A phenylalanine in a loop, with an arginine and several acidic residues nearby, marks this site on a DUF6566 domain-containing protein from Burkholderia. An antibody Fv was modelled across that loop and a neighbouring helix. All structures and outcomes described here were computed, and no affinity was measured.

Target sequence: MHKRIECHRDVFDGYEIIVESVQPAPGSTWMANVRVRKDGIESPRRYDFATEYETSDEATRAGIEIGRALVQSLRNAQRGID

Starting Fv: VH: QVQLQESGPGLVKPSETLSLTCTVSGFSSSRTALHWVRQAPGKGLEWLGVIFSSGSTHYNTPFTSRLTISVDTSKNQFSLKLSSVTAADTAVYYCARVRVLYFQHWGQGTLVTVSS VL: EIVLTQSPDFQSVTPKEKVTITCRASQSVLIFLHWYQQKPDQSPKLLIKHANVLESGIPSRFSGSGSGTDFTLTINSLEAEDAATYYCQQDYDKIVTFGQGTKLEIK

Modelled complex:
């Protein structure tokens, strides 16, 4: 009947990873929207890849994997080395 | 458990349409995206495009006028059609499944030769 | 289009040696860079995902490093079965690209 959104939070290396697992319509597949935040400041880019997952749990796992990769990239930028 | 298998004619004449199928098992074609990749003999991997379960497609730029990717969910089959082929389209054609953002599952590949 | 350039194109190596293969991207792909192994007459096999995460079932002698534009695949103590062609791949852009490949042979 309605679009479903399941929000999950993960904490990794001092960052908050926020995954929105989205089912656009009843019975459809899921996609993952990912953002990261530190000290109330979100990353300059929200990553909502055009991806497709069979279940909410699969979308969430993928989103967390992507989010942790993004945190590592942001840490490298903060150290001035990349 | 996850299996992908390409099939179709091994020989296609120039100017004709190359037509392949990818039969999948261990996951539902109605609930996953599928990609096509090819590899000319002695050359590297070339991404062709993707179809999502909705039927939406995205093709690599050089192929937008010649490539059609489709799905028949009742048969758990994906299809590739490449029109107006030349010898440059001779390649092993793979279907592949993305899990996160990387190709975790590949078919065995099928060689298509374009020749008179 | 994001171009991935590998080095070297070819390397002949002795078993037990350390092997290093590089991949340079024409623009930053962050860590969305993956490595595949392809043996003759076989489909590619995923080795490393997200620059440095070893895929399940892949021997620990394989490792990856890098971010942004410069990436490295390392094989510590090469085995004879590692003779293959290696490809990097990015999925940061909606058009997927592969590196040109690096062929490893056993001396």
């Amino acid at each position: 009947m309605h679009k479903r959104i399941e929000c999950h939070r993960d904490v990794f290396d001092g960052y908050e990873i926020i995954v929105e697992s989205v089912q656009p319509a009843p019975g459809s597949t899921w996609m993952a929207n990912v953002r990261v935040r530190k000290d109330g400041i979100e990353s300059p880019r929200r990553y909502d890849f055009a991806t497709e997952y069979e279940t909410s749990d699969e979308a969430t796992r993928a989103g967390i994997e992507i989010g942790r990769a993004l945190v590592q990239s942001l840490r490298n930028a903060q150290r001035g080395i990349d | 458990q996850v299996q992908l298998q390409e099939s179709g004619p091994g020989l296609v004449k120039p100017s004709e349409t190359l037509s392949l199928t990818c039969t999948v098992s261990g996951f539902s074609s109605s609930r996953t995206a599928l990609h096509w990749v090819r590899q000319a003999p002695g050359k590297g991997l070339e991404w062709l495009g993707v179809i999502f379960s909705s039927g939406s497609t995205h093709y690599n730029t050089p192929f937008t006028s010649r490539l059609t990717i489709s799905v028949d969910t009742s048969k758990n089959q994906f299809s590739l059609k490449l029109s107006s082929v030349t010898a440059a389209d001779t390649a092993v054609y793979y279907c592949a499944r993305v899990r996160v953002l990387y190709f975790q599952h590949w078919g065995q590949g099928t060689l298509v030769t374009v020749s008179s | 289009e994001i171009v991935l350039t590998q080095s070297p194109d070819f390397q002949s190596v002795t078993p037990k040696e350390k092997v290093t293969i590089t991949c340079r991207a024409s623009q930053s792909v962050l860590i969305f860079l993956h490595w595949y192994q392809q043996k003759p007459d076989q489909s590619p096999k995923l080795l490393i995902k997200h620059a440095n995460v070893l895929e399940s079932g892949i021997p620990s002698r394989f490792s990856g490093s890098g971010s942004g534009t410069d990436f490295t695949l390392t094989i510590n103590s090469l085995e004879a079965e590692d003779a293959a062609t290696y490809y990097c791949q990015q999925d940061y852009d909606k058009i997927v690209t592969f590196g040109q490949g690096t062929k490893l042979e056993i001396k």

Numbering runs sequentially along each chain, and antibody residues are marked heavy or light. At the start, heavy CDR-H1 and CDR-H2 met the target loop around Glu52, while CDR-H3 and light CDR-L1 and CDR-L2 reached the target helix around Glu65 and Ile66. Each mutant was built on the best design so far and compared with it.

## Mutant 1: light Leu30Tyr

Light Leu30, in CDR-L1, had no consistent contact with the target. Replacing it with tyrosine left predicted binding about the same, so leucine stayed. The ring only grazed target Pro44, and light Asp91 and Tyr92 gained backbone hydrogen bonds to target Arg46 without evident benefit. The position appeared to be peripheral.

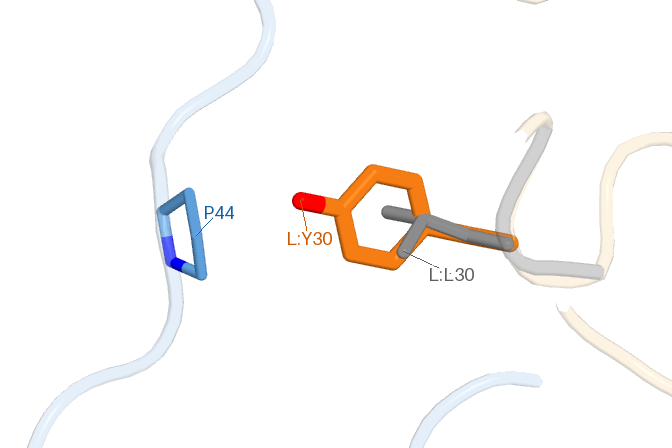
Light Leu30Tyr near target Pro44, with the old binder laid onto the new pose (old side chain gray, new one orange, target residues blue). These views use one predicted model apiece and draw its polar contacts as dashes; only those that persist from model to model count as bonds in the text.

## Mutant 2: light Ile31Ala

Light Ile31, in CDR-L1, rested against Ala69 of the target helix. Trimming it to alanine was predicted to strengthen binding greatly, and the replacement was carried forward. Alanine still touched Ala69, while heavy Val98 gained packing and a backbone hydrogen bond with target Thr51, and heavy Leu101 reached target Asp48. The smaller side chain probably let the Fv settle more closely.

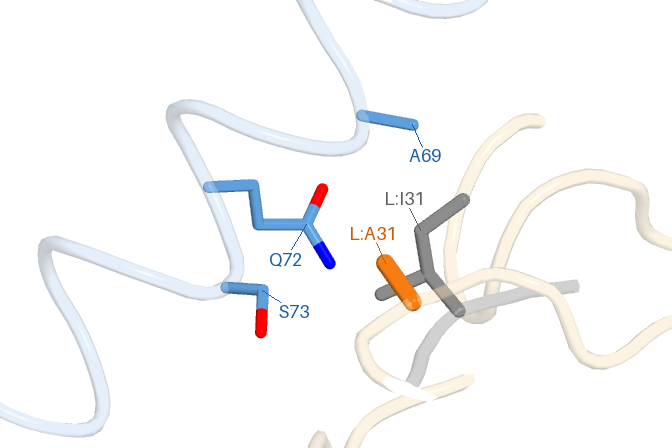
Light Ile31Ala with target Ala69, Gln72 and Ser73.

## Mutant 3: light His50Lys

Light His50, in CDR-L2, hydrogen-bonded to target Glu65 and lay against it and Ala69. With lysine, predicted binding was much weaker, and histidine was retained. Lysine formed a salt bridge with Glu65, but heavy Leu101 lost target Asp48 and light Ser67 lost its hydrogen bond to target Ser73. The compact ring's fit seemingly mattered more than a complementary charge.

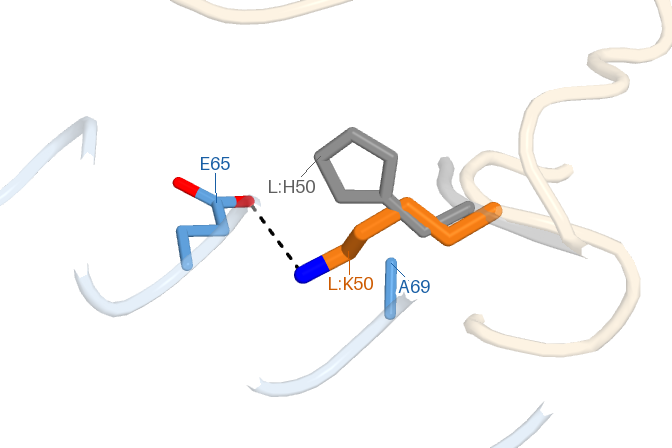
Light His50Lys with target Glu65 and Ala69.

## Mutant 4: heavy Arg31Ser

Heavy Arg31, in CDR-H1, hydrogen-bonded to the backbone of target Gly27 and Glu54 and touched Thr29 and Glu54. Serine made little difference to predicted binding and was not adopted. Only the packing against Glu54 remained, suggesting that the arginine's other contacts added little overall.

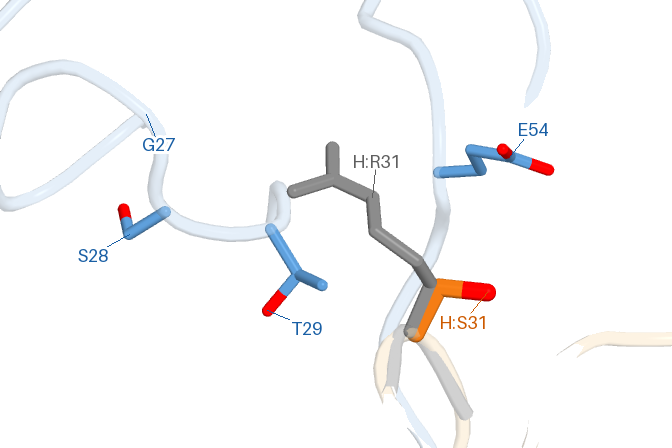
Heavy Arg31Ser with target Gly27, Ser28, Thr29 and Glu54.

## Mutant 5: light Asp93Glu

Light Asp93, in CDR-L3, just brushed target Phe49. Predicted binding was essentially unchanged with glutamate, so aspartate remained. The longer side chain skimmed target Arg46 and Phe49 without forming a salt bridge, as might be expected of a conservative change at the rim.

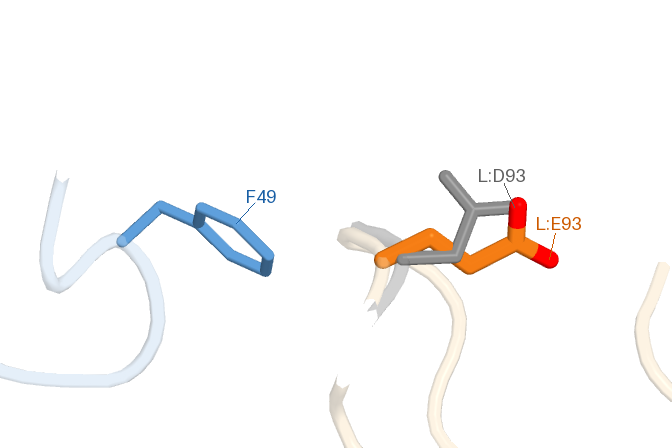
Light Asp93Glu beside target Phe49.

## Mutant 6: heavy Val98Tyr

Heavy Val98, in CDR-H3, sat against target Ala50 and Thr51, with a backbone hydrogen bond to the latter. Tyrosine was predicted to weaken binding and was dropped. It kept that bond but no longer packed against Thr51, and contacts from heavy Leu101 to target Asp48 and light Tyr92 to target Arg46 disappeared. The ring may have been too bulky to sit beside the loop.

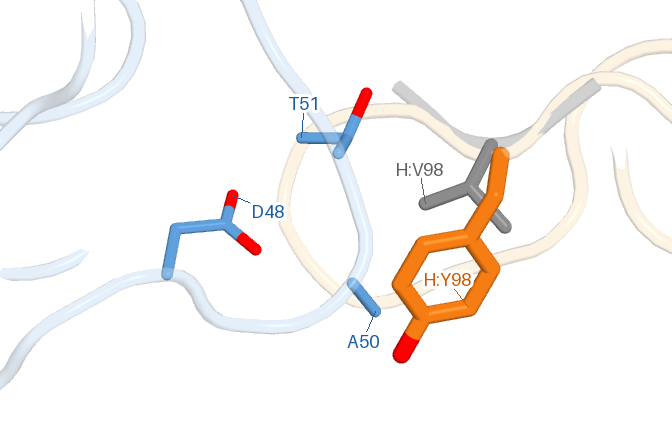
Heavy Val98Tyr with target Asp48, Ala50 and Thr51.

## Mutant 7: heavy Ala33Arg

Heavy Ala33, in CDR-H1, hydrogen-bonded through its backbone to target Glu52. Arginine made predicted binding far weaker, so alanine stayed. The new side chain touched target Thr51, but the bond to Glu52 vanished, and heavy His35 and Val98 both lost their hold on target Ala50. A long side chain here probably pushed the loop out of place.

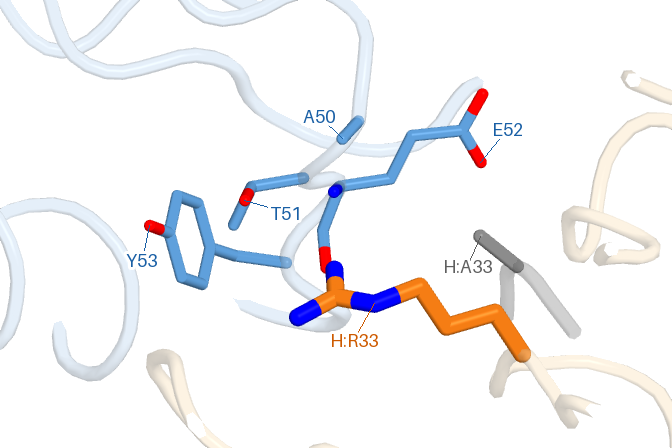
Heavy Ala33Arg with target Ala50, Thr51, Glu52 and Tyr53.

## Mutant 8: heavy Phe52Glu

Heavy Phe52, in CDR-H2, lay across target Ala50, Thr51 and Glu52. Glutamate was predicted to weaken binding and was not kept. It put a negative charge near Glu52 in place of that packing, and heavy Ala33 lost its bond to the same residue. Both repulsion and the missing ring could have contributed.

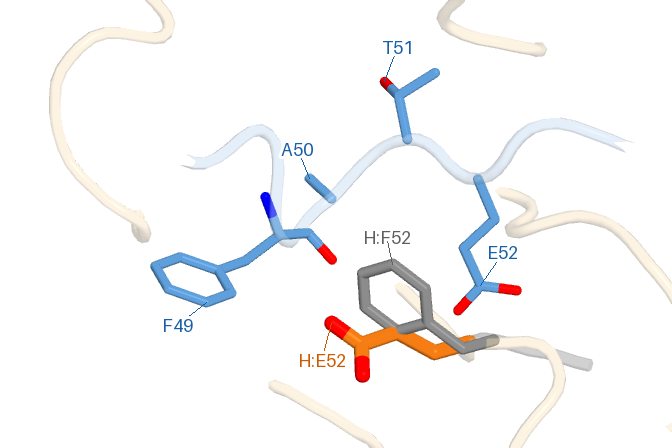
Heavy Phe52Glu with target Phe49, Ala50, Thr51 and Glu52.

## Mutant 9: heavy Phe52Met

The same heavy Phe52, covering target Ala50 to Glu52, was next changed to methionine. Predicted binding was weaker, and phenylalanine stayed. Methionine touched only Glu52, while heavy His35 and Val98 lost their hydrogen bonds to the loop. Since an uncharged replacement also fell short, the broad aromatic face was probably what suited this spot.

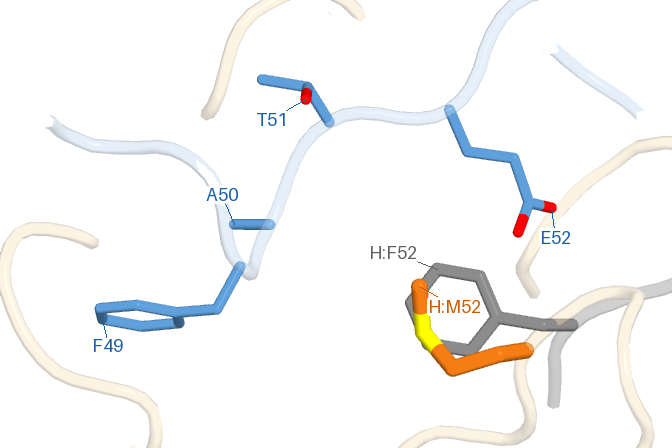
Heavy Phe52Met with target Phe49, Ala50, Thr51 and Glu52.

## Mutant 10: light Ala31Tyr

Light Ala31, in contact with target Ala69, was replaced by tyrosine. This was predicted to weaken binding, and alanine was retained. The ring lay against target Leu70 and Leu74 instead, and light Ser67 lost its hydrogen bond to target Ser73. Alanine had now outperformed both isoleucine and tyrosine, pointing to limited room beside the helix.

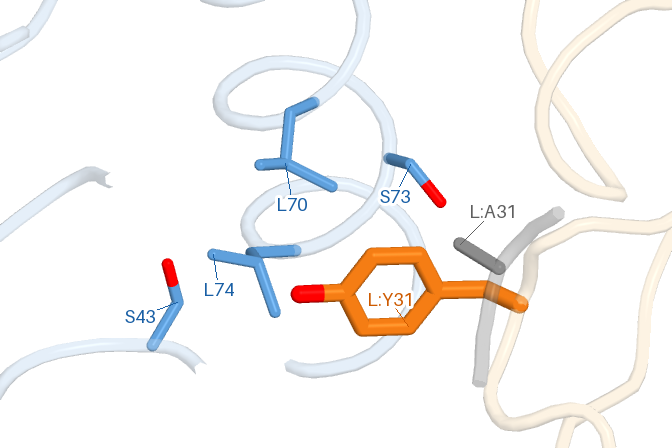
Light Ala31Tyr with target Ser43, Leu70, Ser73 and Leu74, the old binder laid onto the new pose.

## Mutant 11: heavy Phe52Met/light Phe32Leu

Heavy Phe52 covered target Ala50 to Glu52, while light Phe32, in CDR-L1, touched target Arg46, Ile66 and Ala69. With methionine and leucine in their respective places, predicted binding was weaker, and neither was kept. Methionine lost Thr51, and leucine met only target Tyr47. The methionine had already been unfavourable alone, so the leucine's own effect could not be established.

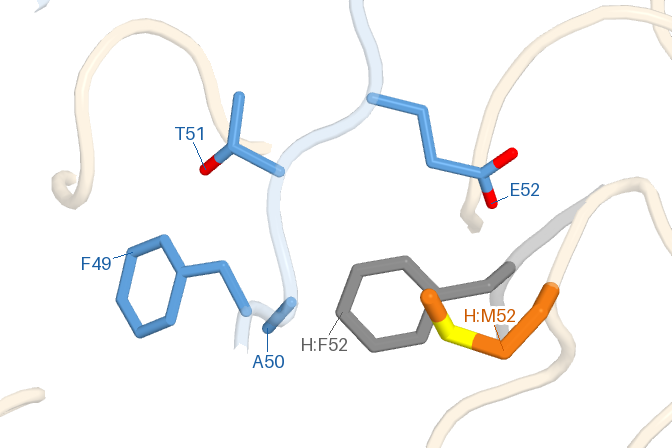
Heavy Phe52Met in the double mutant, with target Phe49, Ala50, Thr51 and Glu52.

## Mutant 12: light Phe32Arg

Light Phe32 spanned target Arg46 in the loop and Ile66 and Ala69 in the helix. Arginine was predicted to weaken binding sharply and was discarded. It made a salt bridge with target Asp48, but stood near the positive Arg46 and gave up the helix contacts. The new ion pair probably could not repay the repulsion and the lost hydrophobic packing.

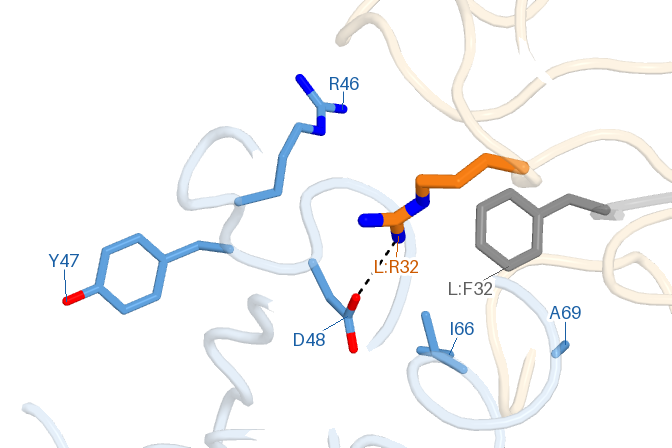
Light Phe32Arg with target Arg46, Tyr47, Asp48, Ile66 and Ala69.

## Mutant 13: heavy Val100Ala

Heavy Val100, in CDR-H3, nestled against target Ala62, Glu65 and Ile66, with a backbone hydrogen bond to Tyr53. Predicted binding was stronger with alanine, and this became the best design so far. Alanine preserved all those contacts. Heavy Arg99 gained a salt bridge to target Glu65, though it also neared target Arg61, and light His50 and Ser67 lost hydrogen bonds. A methyl group apparently filled the space with less crowding.

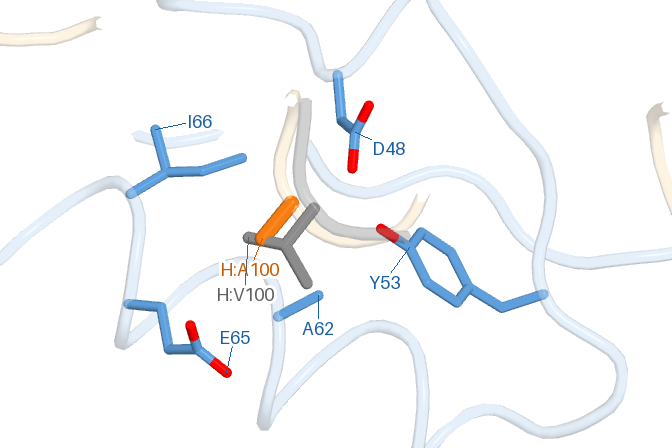
Heavy Val100Ala with target Asp48, Tyr53, Ala62, Glu65 and Ile66.

## Mutant 14: heavy Leu101Gly/light Val96Ile

Heavy Leu101, in CDR-H3, touched target Asp48 and Ile66, whereas light Val96, in CDR-L3, made no lasting target contact. Changing them to glycine and isoleucine was predicted to strengthen binding, and both were carried forward. The glycine only grazed Asp48 and the isoleucine only grazed target Ala50, but light Asp91 gained a salt bridge to target Arg46. The antibody loops may have repacked, although neither replacement could be credited separately.

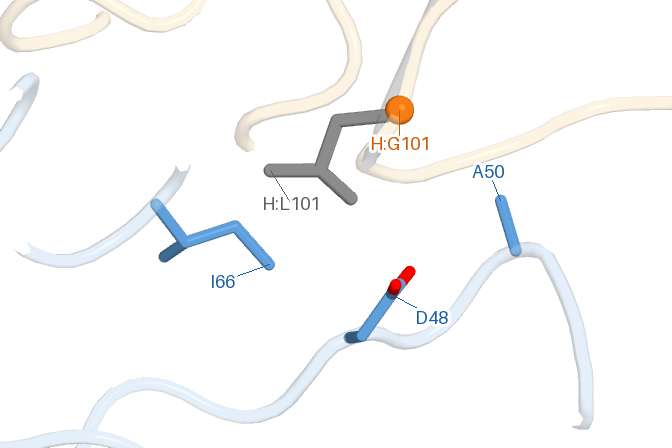
Heavy Leu101Gly in the double mutant, with target Asp48, Ala50 and Ile66.

## Mutant 15: light Leu30Asn

Light Leu30 by now made glancing contact with target Leu70 and Ser73. Asparagine left predicted binding much as it was, so leucine stayed. The same faint contacts persisted. Together with the earlier tyrosine, this suggested an edge position indifferent to the side chains tried.

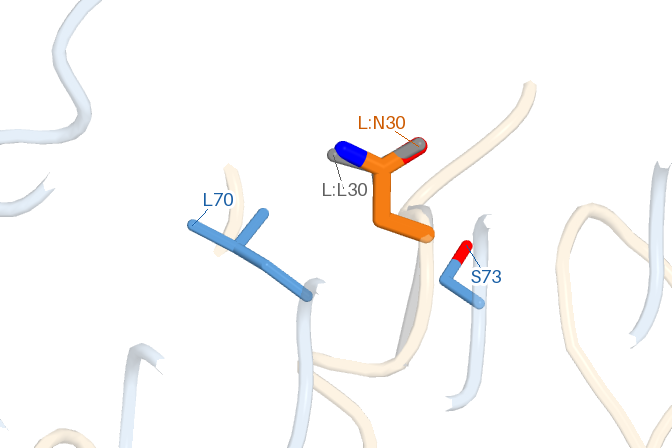
Light Leu30Asn with target Leu70 and Ser73.

## Mutant 16: heavy Arg99Tyr

Heavy Arg99, in CDR-H3, paired with target Glu65 while lying near the like-charged Arg61. Predicted binding hardly changed with tyrosine, which was not adopted. The new side chain lay against target Tyr53 and Ala62 and hydrogen-bonded to the Ala62 backbone. These contacts and the relief of repulsion may have balanced the lost salt bridge.

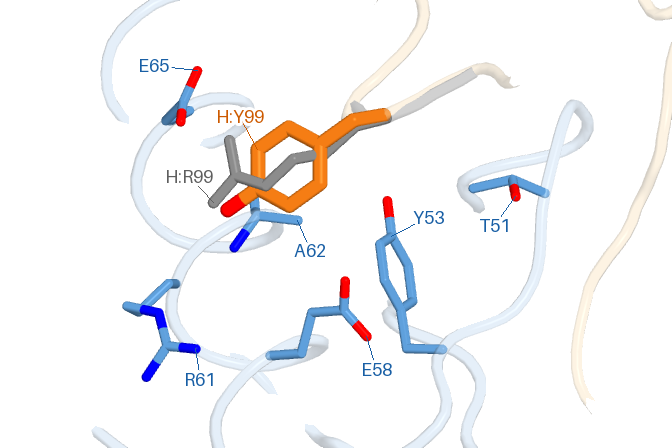
Heavy Arg99Tyr with target Thr51, Tyr53, Glu58, Arg61, Ala62 and Glu65.

## Mutant 17: heavy His35Ile/light Lys94Leu

Heavy His35, in CDR-H1, touched target Ala50 and hydrogen-bonded to its backbone, while light Lys94, in CDR-L3, leaned on target Phe49. With isoleucine and leucine there, predicted binding was far weaker, and the pair was rejected. Neither new residue held a stable target contact, and heavy Ala33 and Val98 lost their backbone bonds to target Glu52 and Thr51. The grip on the loop seemed to loosen, but the cost could not be assigned to either replacement alone.

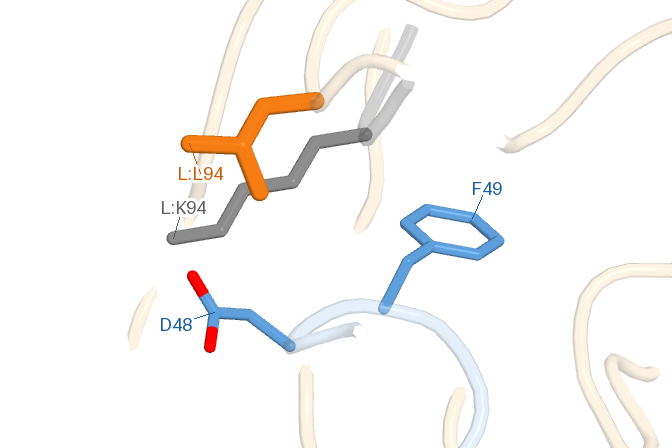
Light Lys94Leu in the double mutant, with target Asp48 and Phe49.

## Mutant 18: heavy Tyr102Asp

Heavy Tyr102, in CDR-H3, lay against target Glu65 and hydrogen-bonded to it. Aspartate was predicted to weaken binding, so tyrosine remained. The aspartate made no persistent target contact, and heavy Ala100 also lost touch with Glu65. A short, negative side chain was probably a poor partner for that glutamate in both reach and charge.

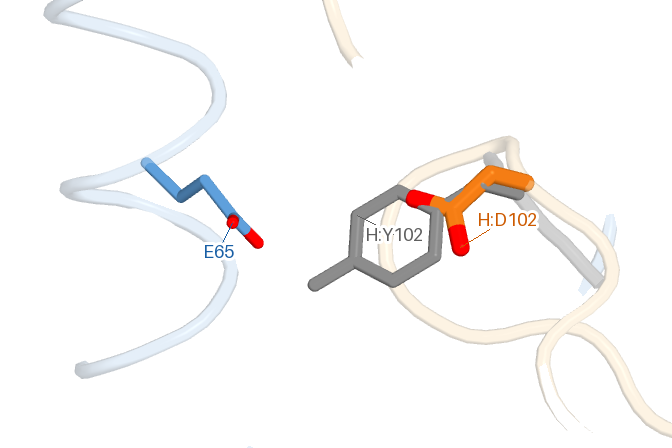
Heavy Tyr102Asp beside target Glu65.

## The best design and what the predictions favoured

Mutant 14 was the best overall, carrying heavy Val100Ala/Leu101Gly and light Ile31Ala/Val96Ile. Its predicted binding was far stronger than that of the starting Fv, and its interface was modelled with confidence.

Final Fv: VH: QVQLQESGPGLVKPSETLSLTCTVSGFSSSRTALHWVRQAPGKGLEWLGVIFSSGSTHYNTPFTSRLTISVDTSKNQFSLKLSSVTAADTAVYYCARVRAGYFQHWGQGTLVTVSS VL: EIVLTQSPDFQSVTPKEKVTITCRASQSVLAFLHWYQQKPDQSPKLLIKHANVLESGIPSRFSGSGSGTDFTLTINSLEAEDAATYYCQQDYDKIITFGQGTKLEIK

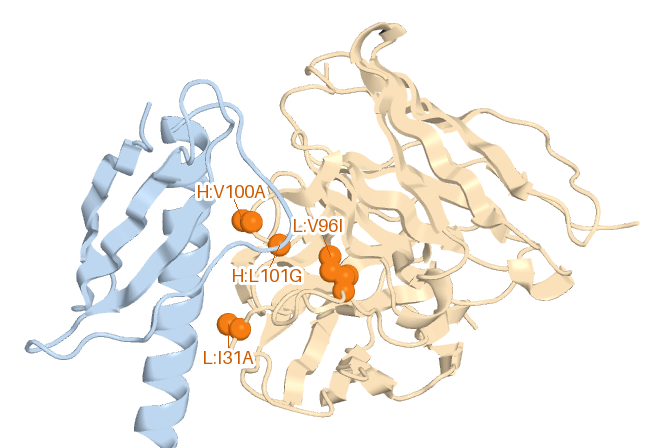
The whole final complex, with the target pale blue, the binder pale orange and the side chains that differ from the start as orange spheres.

Along the target loop from Ala50 to Glu52, the predictions favoured close backbone hydrogen bonding, with compact residues at heavy 33 and 98 and a phenylalanine at heavy 52. Heavy His35 and light Lys94 were also preferred, though tested only as a pair.

Against the target helix, they favoured alanine at light 31 and heavy 100, light Phe32 bridging to the loop, and the hydrogen-bonding rings of light His50 and heavy Tyr102 beside target Glu65. Heavy Gly101 and light Ile96 helped as a combination. Light 30 and 93 and heavy 31 and 99 tolerated the alternatives tried.

The predictions argued against bulk at light 31 or heavy 33 and 98, against acidic residues facing target Glu52 or Glu65, and against trading a well-fitted ring at light 32 or 50 for a positive side chain, even when a salt bridge resulted.